An arginine in a loop, one residue short of the end of the chain, marks this site on a gammaproteobacterial N-acetyl-gamma-glutamyl-phosphate reductase, possibly represented here by a single domain. The binder was an antibody Fv. Every structure and outcome below came from prediction, with nothing measured at the bench.

Target sequence: MLNTLIVGASGYAGAELVTYVNRHPDMTITALTVSAQSNDAGKLISDLHPQLKGIVDLPLQPMSDISEFSGGVDVVFLRHRA

Starting Fv: VH: EVKLEESGGGLVQPGGSMKLSCAASGFPFGFLDMDWVRQSPEKGLEWVAEIASKADGYAIHYAESVKGRFTVSRDDSKSSVYLQMNSLRAEDTGIYYCSGSALEYWGQGTLVTVSA VL: QVVLTQSPGIMSASPGEKVTITCSASSSVSYMYWFQQKPGTSPKLWIYSTSNLASGVPARFRGSGSGTSYSLTISRMEAEDAATYYCQQYDDESDTFGGGTKLEIK

Binder residues carry H: or L: for the heavy or light chain and are numbered sequentially along each; target residues have no prefix. That arginine, R81, ended a basic stretch with R79 and H80, adjoining a hydrophobic strand (V76, F77, L78) and a helix bearing E16, L17 and Y20. Each variant was compared with its parent, the best design up to that point.

H:D56->Y + L:N52->M replaced an aspartate salt-bridged to R79 and an asparagine resting against I66. Built from the starting Fv, this variant was the weaker predicted binder. It could not be placed reliably on the target, so its contacts are unknown, although tyrosine could not have kept the charge pairing with R79.

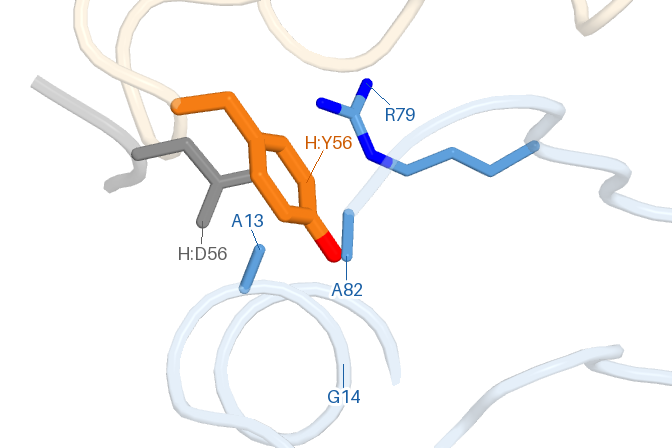
H:D56->Y near A13, G14, R79 and A82, with the old side chain gray, the new one orange and target residues blue. These views use one predicted model apiece and draw its polar contacts as dashes; the text counts only contacts that most of the models share.

H:F31->L + L:D91->T altered a phenylalanine lying against E16, L17 and Y20, and an aspartate whose backbone hydrogen-bonded to R81. The variant was predicted to bind better and became the parent. Both new residues kept those contacts. Leucine may have fitted the helix more comfortably than a rigid ring, but the gain could belong to either replacement.

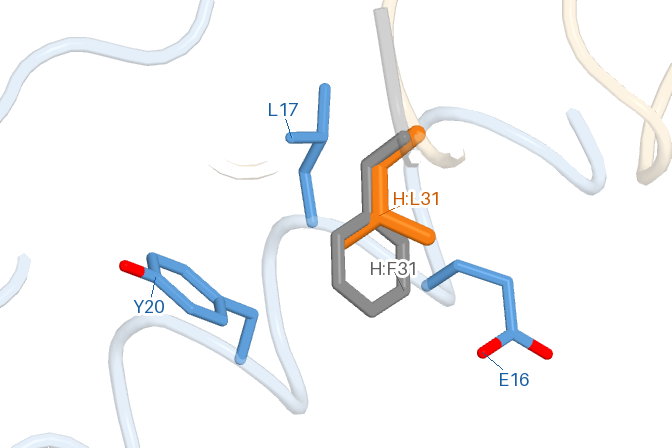
H:F31->L beside E16, L17 and Y20.

H:A102->S + L:E93->D changed a CDR-H3 alanine nestled against L78, R79 and H80, and a glutamate that grazed R81. Computationally, the variant compared unfavorably with the parent. Serine hydrogen-bonded to the L78 backbone but lost touch with R79, as the salt bridge from H:D33 to R79 also disappeared; L:D93 remained marginal. The new hydrogen bond perhaps failed to repay the disturbance around R79.

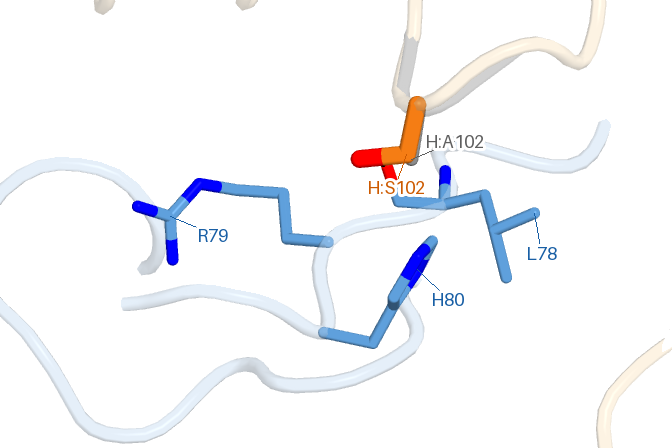
H:A102->S beside L78, R79 and H80.

H:L32->V + H:S53->P replaced a leucine in contact with L17 and F77, and a serine just within reach of A13. Predicted binding was judged better, and both replacements were carried forward. The shorter valine only brushed its two partners, while proline lightly touched A13 and R79. These contacts hardly explained the gain, though proline may have stiffened CDR-H2 in a useful shape.

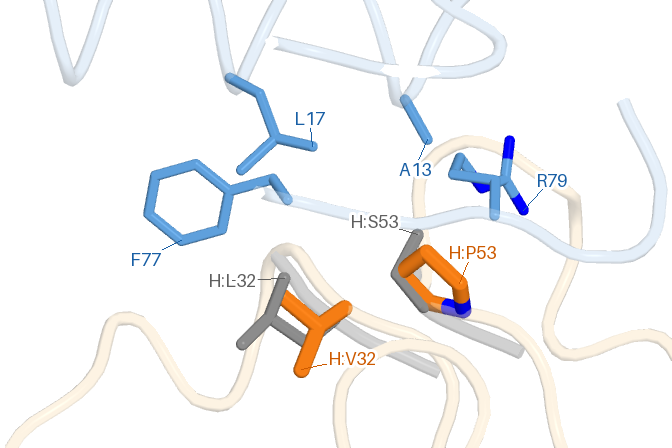
H:L32->V + H:S53->P among A13, L17, F77 and R79.

H:A55->V + L:D95->S involved an alanine set against Y12, A13 and E16, and an aspartate that hydrogen-bonded to H80 and paired with R81. Modelled affinity seemed about the same, so the parent stayed. Valine kept Y12 and A13, but serine made no lasting contact. H:A102 lost R79 and H80, and L:S94 lost its backbone bond to R81. A hydrogen bond gained between H:E50 and H80 may have compensated.

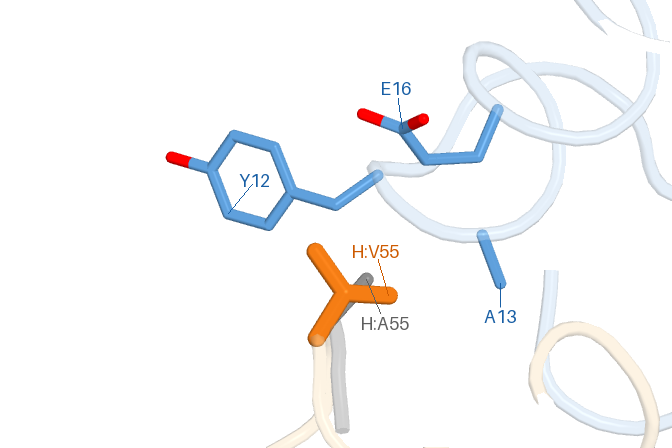
H:A55->V beside Y12, A13 and E16.

H:D56->H + H:A102->G exchanged an acidic partner of R79 and the alanine against L78, R79 and H80, whose backbone also hydrogen-bonded to H80 in this parent. The variant was by far the weaker predicted binder. The pose shifted, with histidine holding no stable contact and glycine only skimming R79. Losing a charge and a methyl group together probably loosened the hold on this loop.

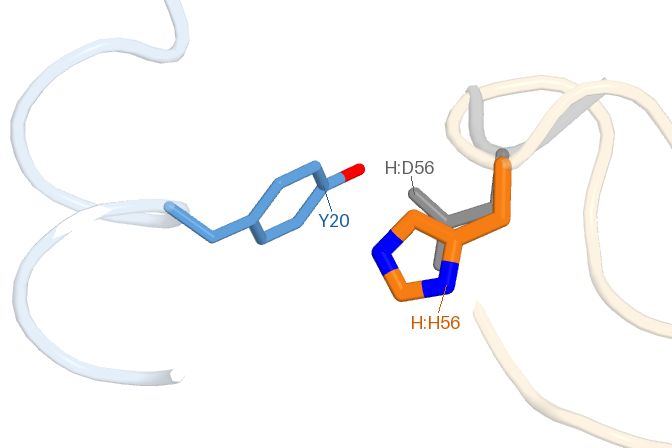
H:D56->H with Y20, the old binder being laid onto the new pose.

L:Q88->S + L:Y90->T shortened two CDR-L3 residues, a glutamine at the fringe of H80 and a tyrosine lying against it. The prediction showed no real gain or loss, and the parent was retained. Serine fell out of contact, but threonine still met H80, suggesting that this contact did not require an aromatic ring.

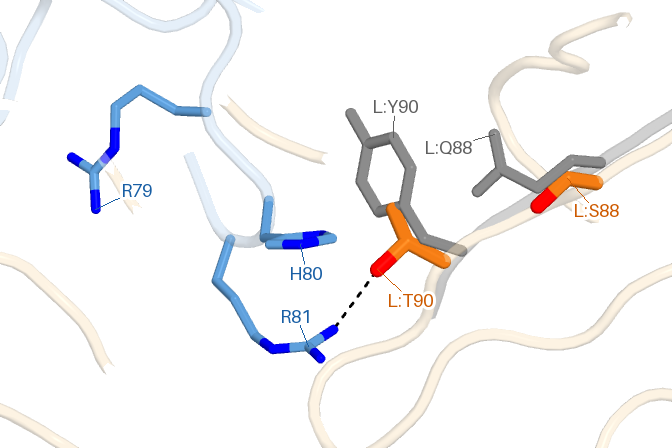
L:Q88->S + L:Y90->T near R79, H80 and R81.

H:A102->L + L:S30->Y enlarged the alanine against L78, R79 and H80, and a serine that scarcely reached Q37. Computationally, the variant bound far less favorably than the parent. Leucine met the same three residues and tyrosine settled against Q37, but the backbone bond to H80 went, as did the contact of H:H61 with R81. Leucine may have been too bulky, displacing the target's loop.

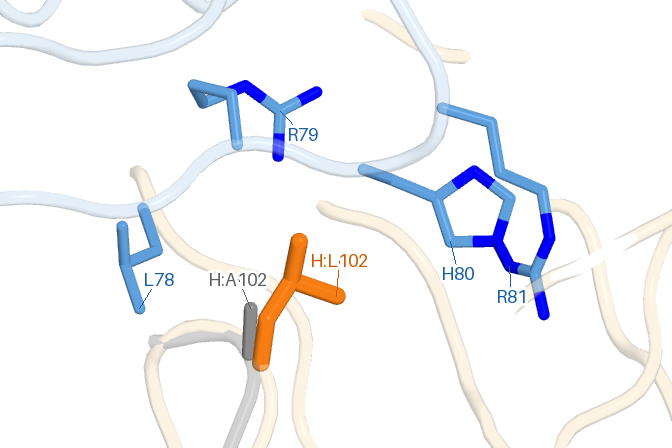
H:A102->L beside L78, R79, H80 and R81.

L:Y48->M + L:S55->H changed a framework tyrosine covering L5, V76 and L78, and a serine in glancing contact with D74. Predicted binding was judged roughly equivalent, and neither replacement was kept. Methionine held V76 and L78 but not L5, while histidine hydrogen-bonded to the V73 backbone. The hydrophobic patch apparently accepted a flexible side chain, or else a loss and a gain cancelled.

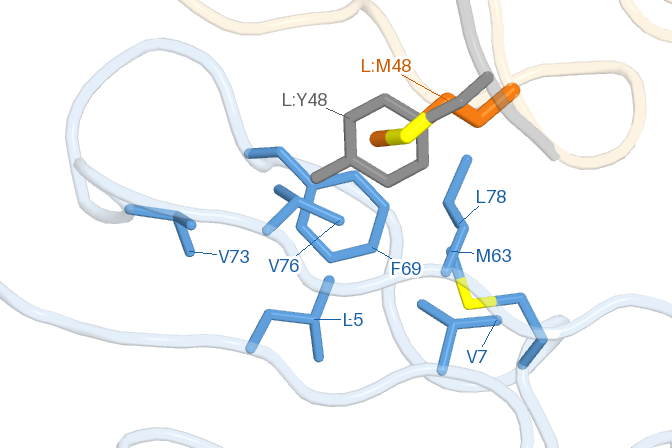
L:Y48->M with L5, V76, L78 and neighboring target residues.

H:L31->M + L:E93->Q replaced the leucine against E16, L17 and Y20, and the glutamate at the edge of R81. Modelled affinity appeared far lower than the parent's. Both new residues touched the same partners, leaving the drop unexplained by contacts. Methionine's flexibility or the loss of negative charge near R81 might have contributed.

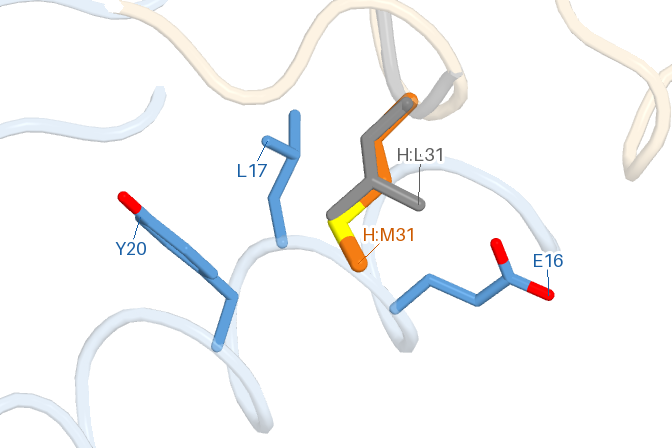
H:L31->M beside E16, L17 and Y20.

H:D33->N + H:E104->L removed two acids, one salt-bridged to R79 and one lying against V76. This variant was a much weaker predicted binder than the parent. Asparagine merely brushed R79 and H80, leucine scarcely reached V76, and L:D92 lost its backbone bond to R81. Since asparagine nearly matches aspartate in shape, the missing charge was a plausible cause, although the leucine may share responsibility.

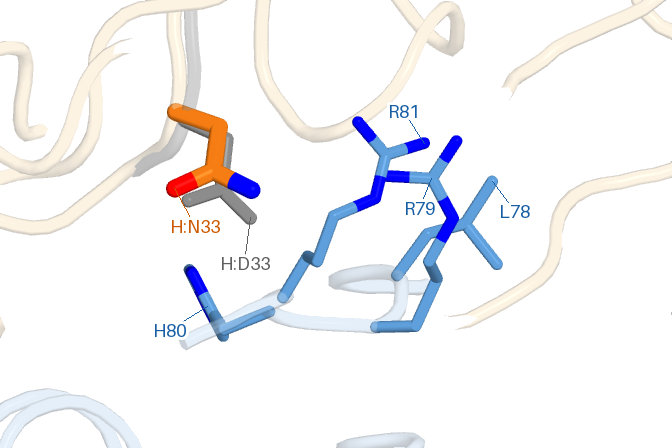
H:D33->N near L78, R79, H80 and R81.

H:L31->Y + L:T91->E altered the leucine on the helix and the threonine whose backbone bonded to R81. The variant was expected to bind worse and was dropped. Tyrosine kept E16, L17 and Y20, but glutamate made no persistent contact. L:D92 and L:S94 also lost their backbone bonds to R81, while L:E93 gained one. A rearranged CDR-L3 probably outweighed any benefit of added negative charge.

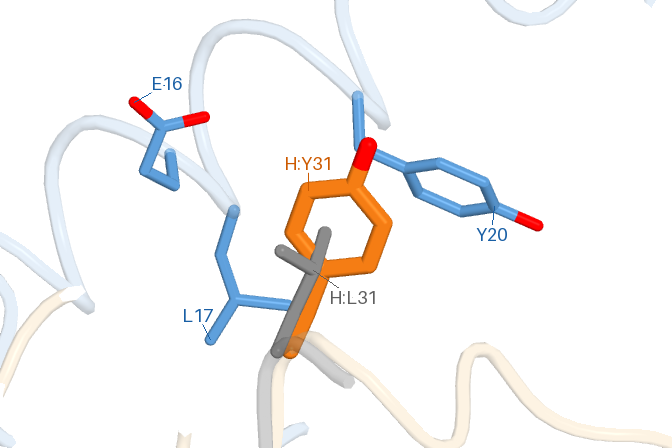
H:L31->Y beside E16, L17 and Y20.

H:D33->Y + H:D35->N replaced the CDR-H1 partner of R79 and a nearby aspartate with no regular target contact. Computationally, the variant fared far worse than the parent. No trustworthy binding arrangement emerged. As with asparagine at H:33, the loss was consistent with a need for an acid facing R79, though again a second acid had been removed alongside it.

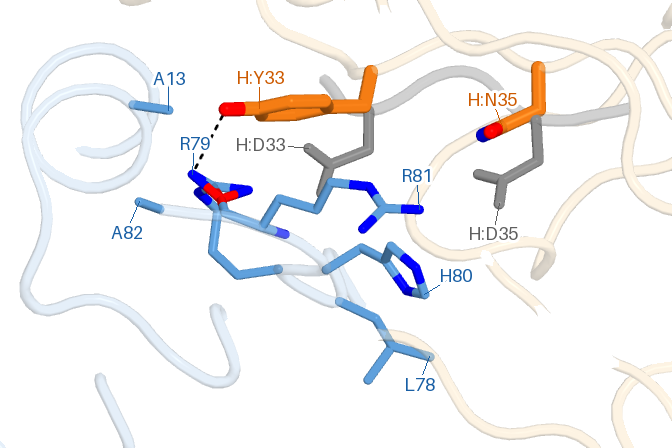
H:D33->Y + H:D35->N near A13, L78, R79, H80 and R81.

H:L31->I + H:E104->L changed the leucine against E16, L17 and Y20, and the glutamate against V76. Predicted binding was judged much worse. Isoleucine kept the helix contacts, whereas H:L104 only skimmed V76 and L78. Both variants containing H:E104->L fell steeply, casting suspicion on that replacement without clearing the branched isoleucine.

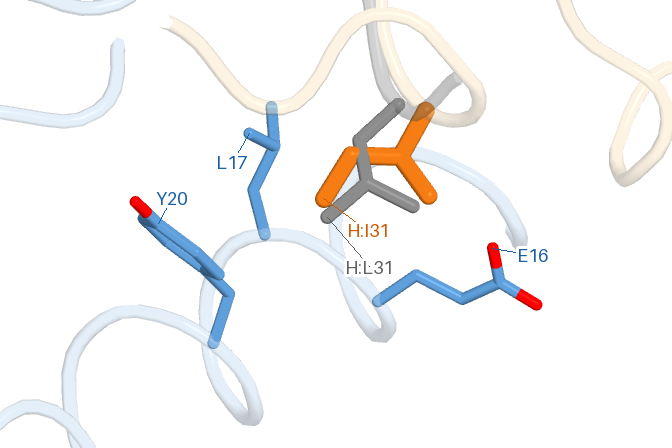
H:L31->I beside E16, L17 and Y20.

H:V32->L + L:D92->S reverted the valine that brushed L17 and F77, and replaced an aspartate whose backbone bonded to R81. Modelled affinity was higher, and the variant became the parent. Leucine regained fuller contact with both hydrophobic partners, and serine kept the backbone bond. Better filling of this patch was a plausible reason, which would suggest that the earlier gain with valine owed more to H:S53->P; neither was tested alone.

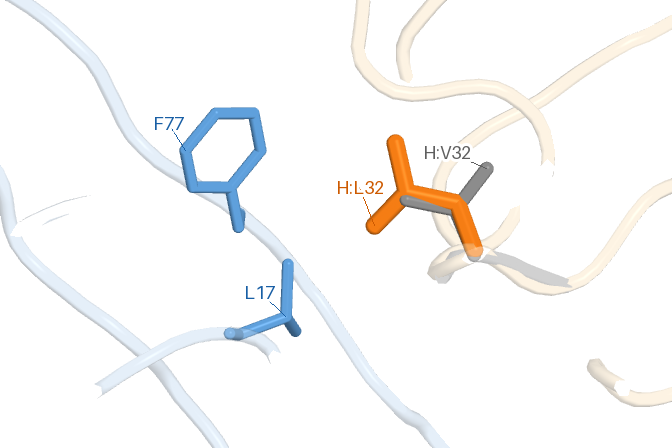
H:V32->L beside L17 and F77.

That variant was the best overall, with a confidently modelled interface and predicted binding far better than at the start. Its net changes were H:F31->L + H:S53->P + L:D91->T + L:D92->S.

Final Fv: VH: EVKLEESGGGLVQPGGSMKLSCAASGFPFGLLDMDWVRQSPEKGLEWVAEIAPKADGYAIHYAESVKGRFTVSRDDSKSSVYLQMNSLRAEDTGIYYCSGSALEYWGQGTLVTVSA VL: QVVLTQSPGIMSASPGEKVTITCSASSSVSYMYWFQQKPGTSPKLWIYSTSNLASGVPARFRGSGSGTSYSLTISRMEAEDAATYYCQQYTSESDTFGGGTKLEIK

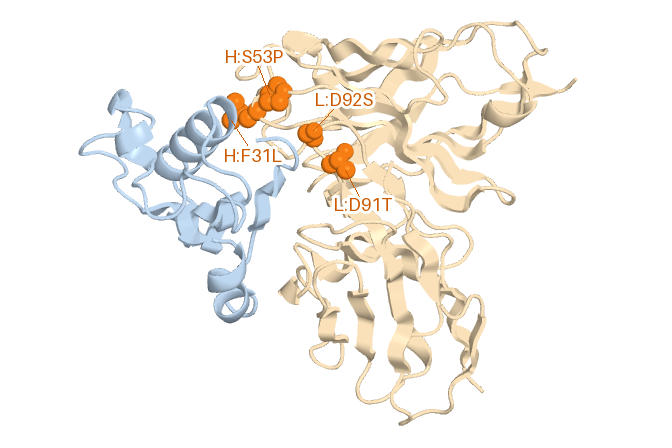
The final complex, with the target pale blue, the binder pale orange and side chains differing from the start as orange spheres.

Although every replacement was tested in a pair, the predictions favored a consistent binder for this target. It had acids at H:33 and H:56 for R79. It held R81 with H:E50, the apparently dispensable L:D95, and backbone bonds from L:91, L:92 and L:94, where small neutral polar side chains served well. Leucines at H:31 and H:32 covered the helix and F77, with proline at H:53, alanine at H:102 against L78, R79 and H80, and a large hydrophobic side chain at L:48 over V76 and L78.

The predictions argued against neutralizing either partner of R79, putting glycine, serine or leucine at H:102, placing leucine at H:104, or disturbing the CDR-L3 backbone with glutamate at L:91. Methionine, isoleucine and tyrosine at H:31 appeared only in poorer variants despite touching the same residues, so keeping a contact did not guarantee an equally good predicted fit.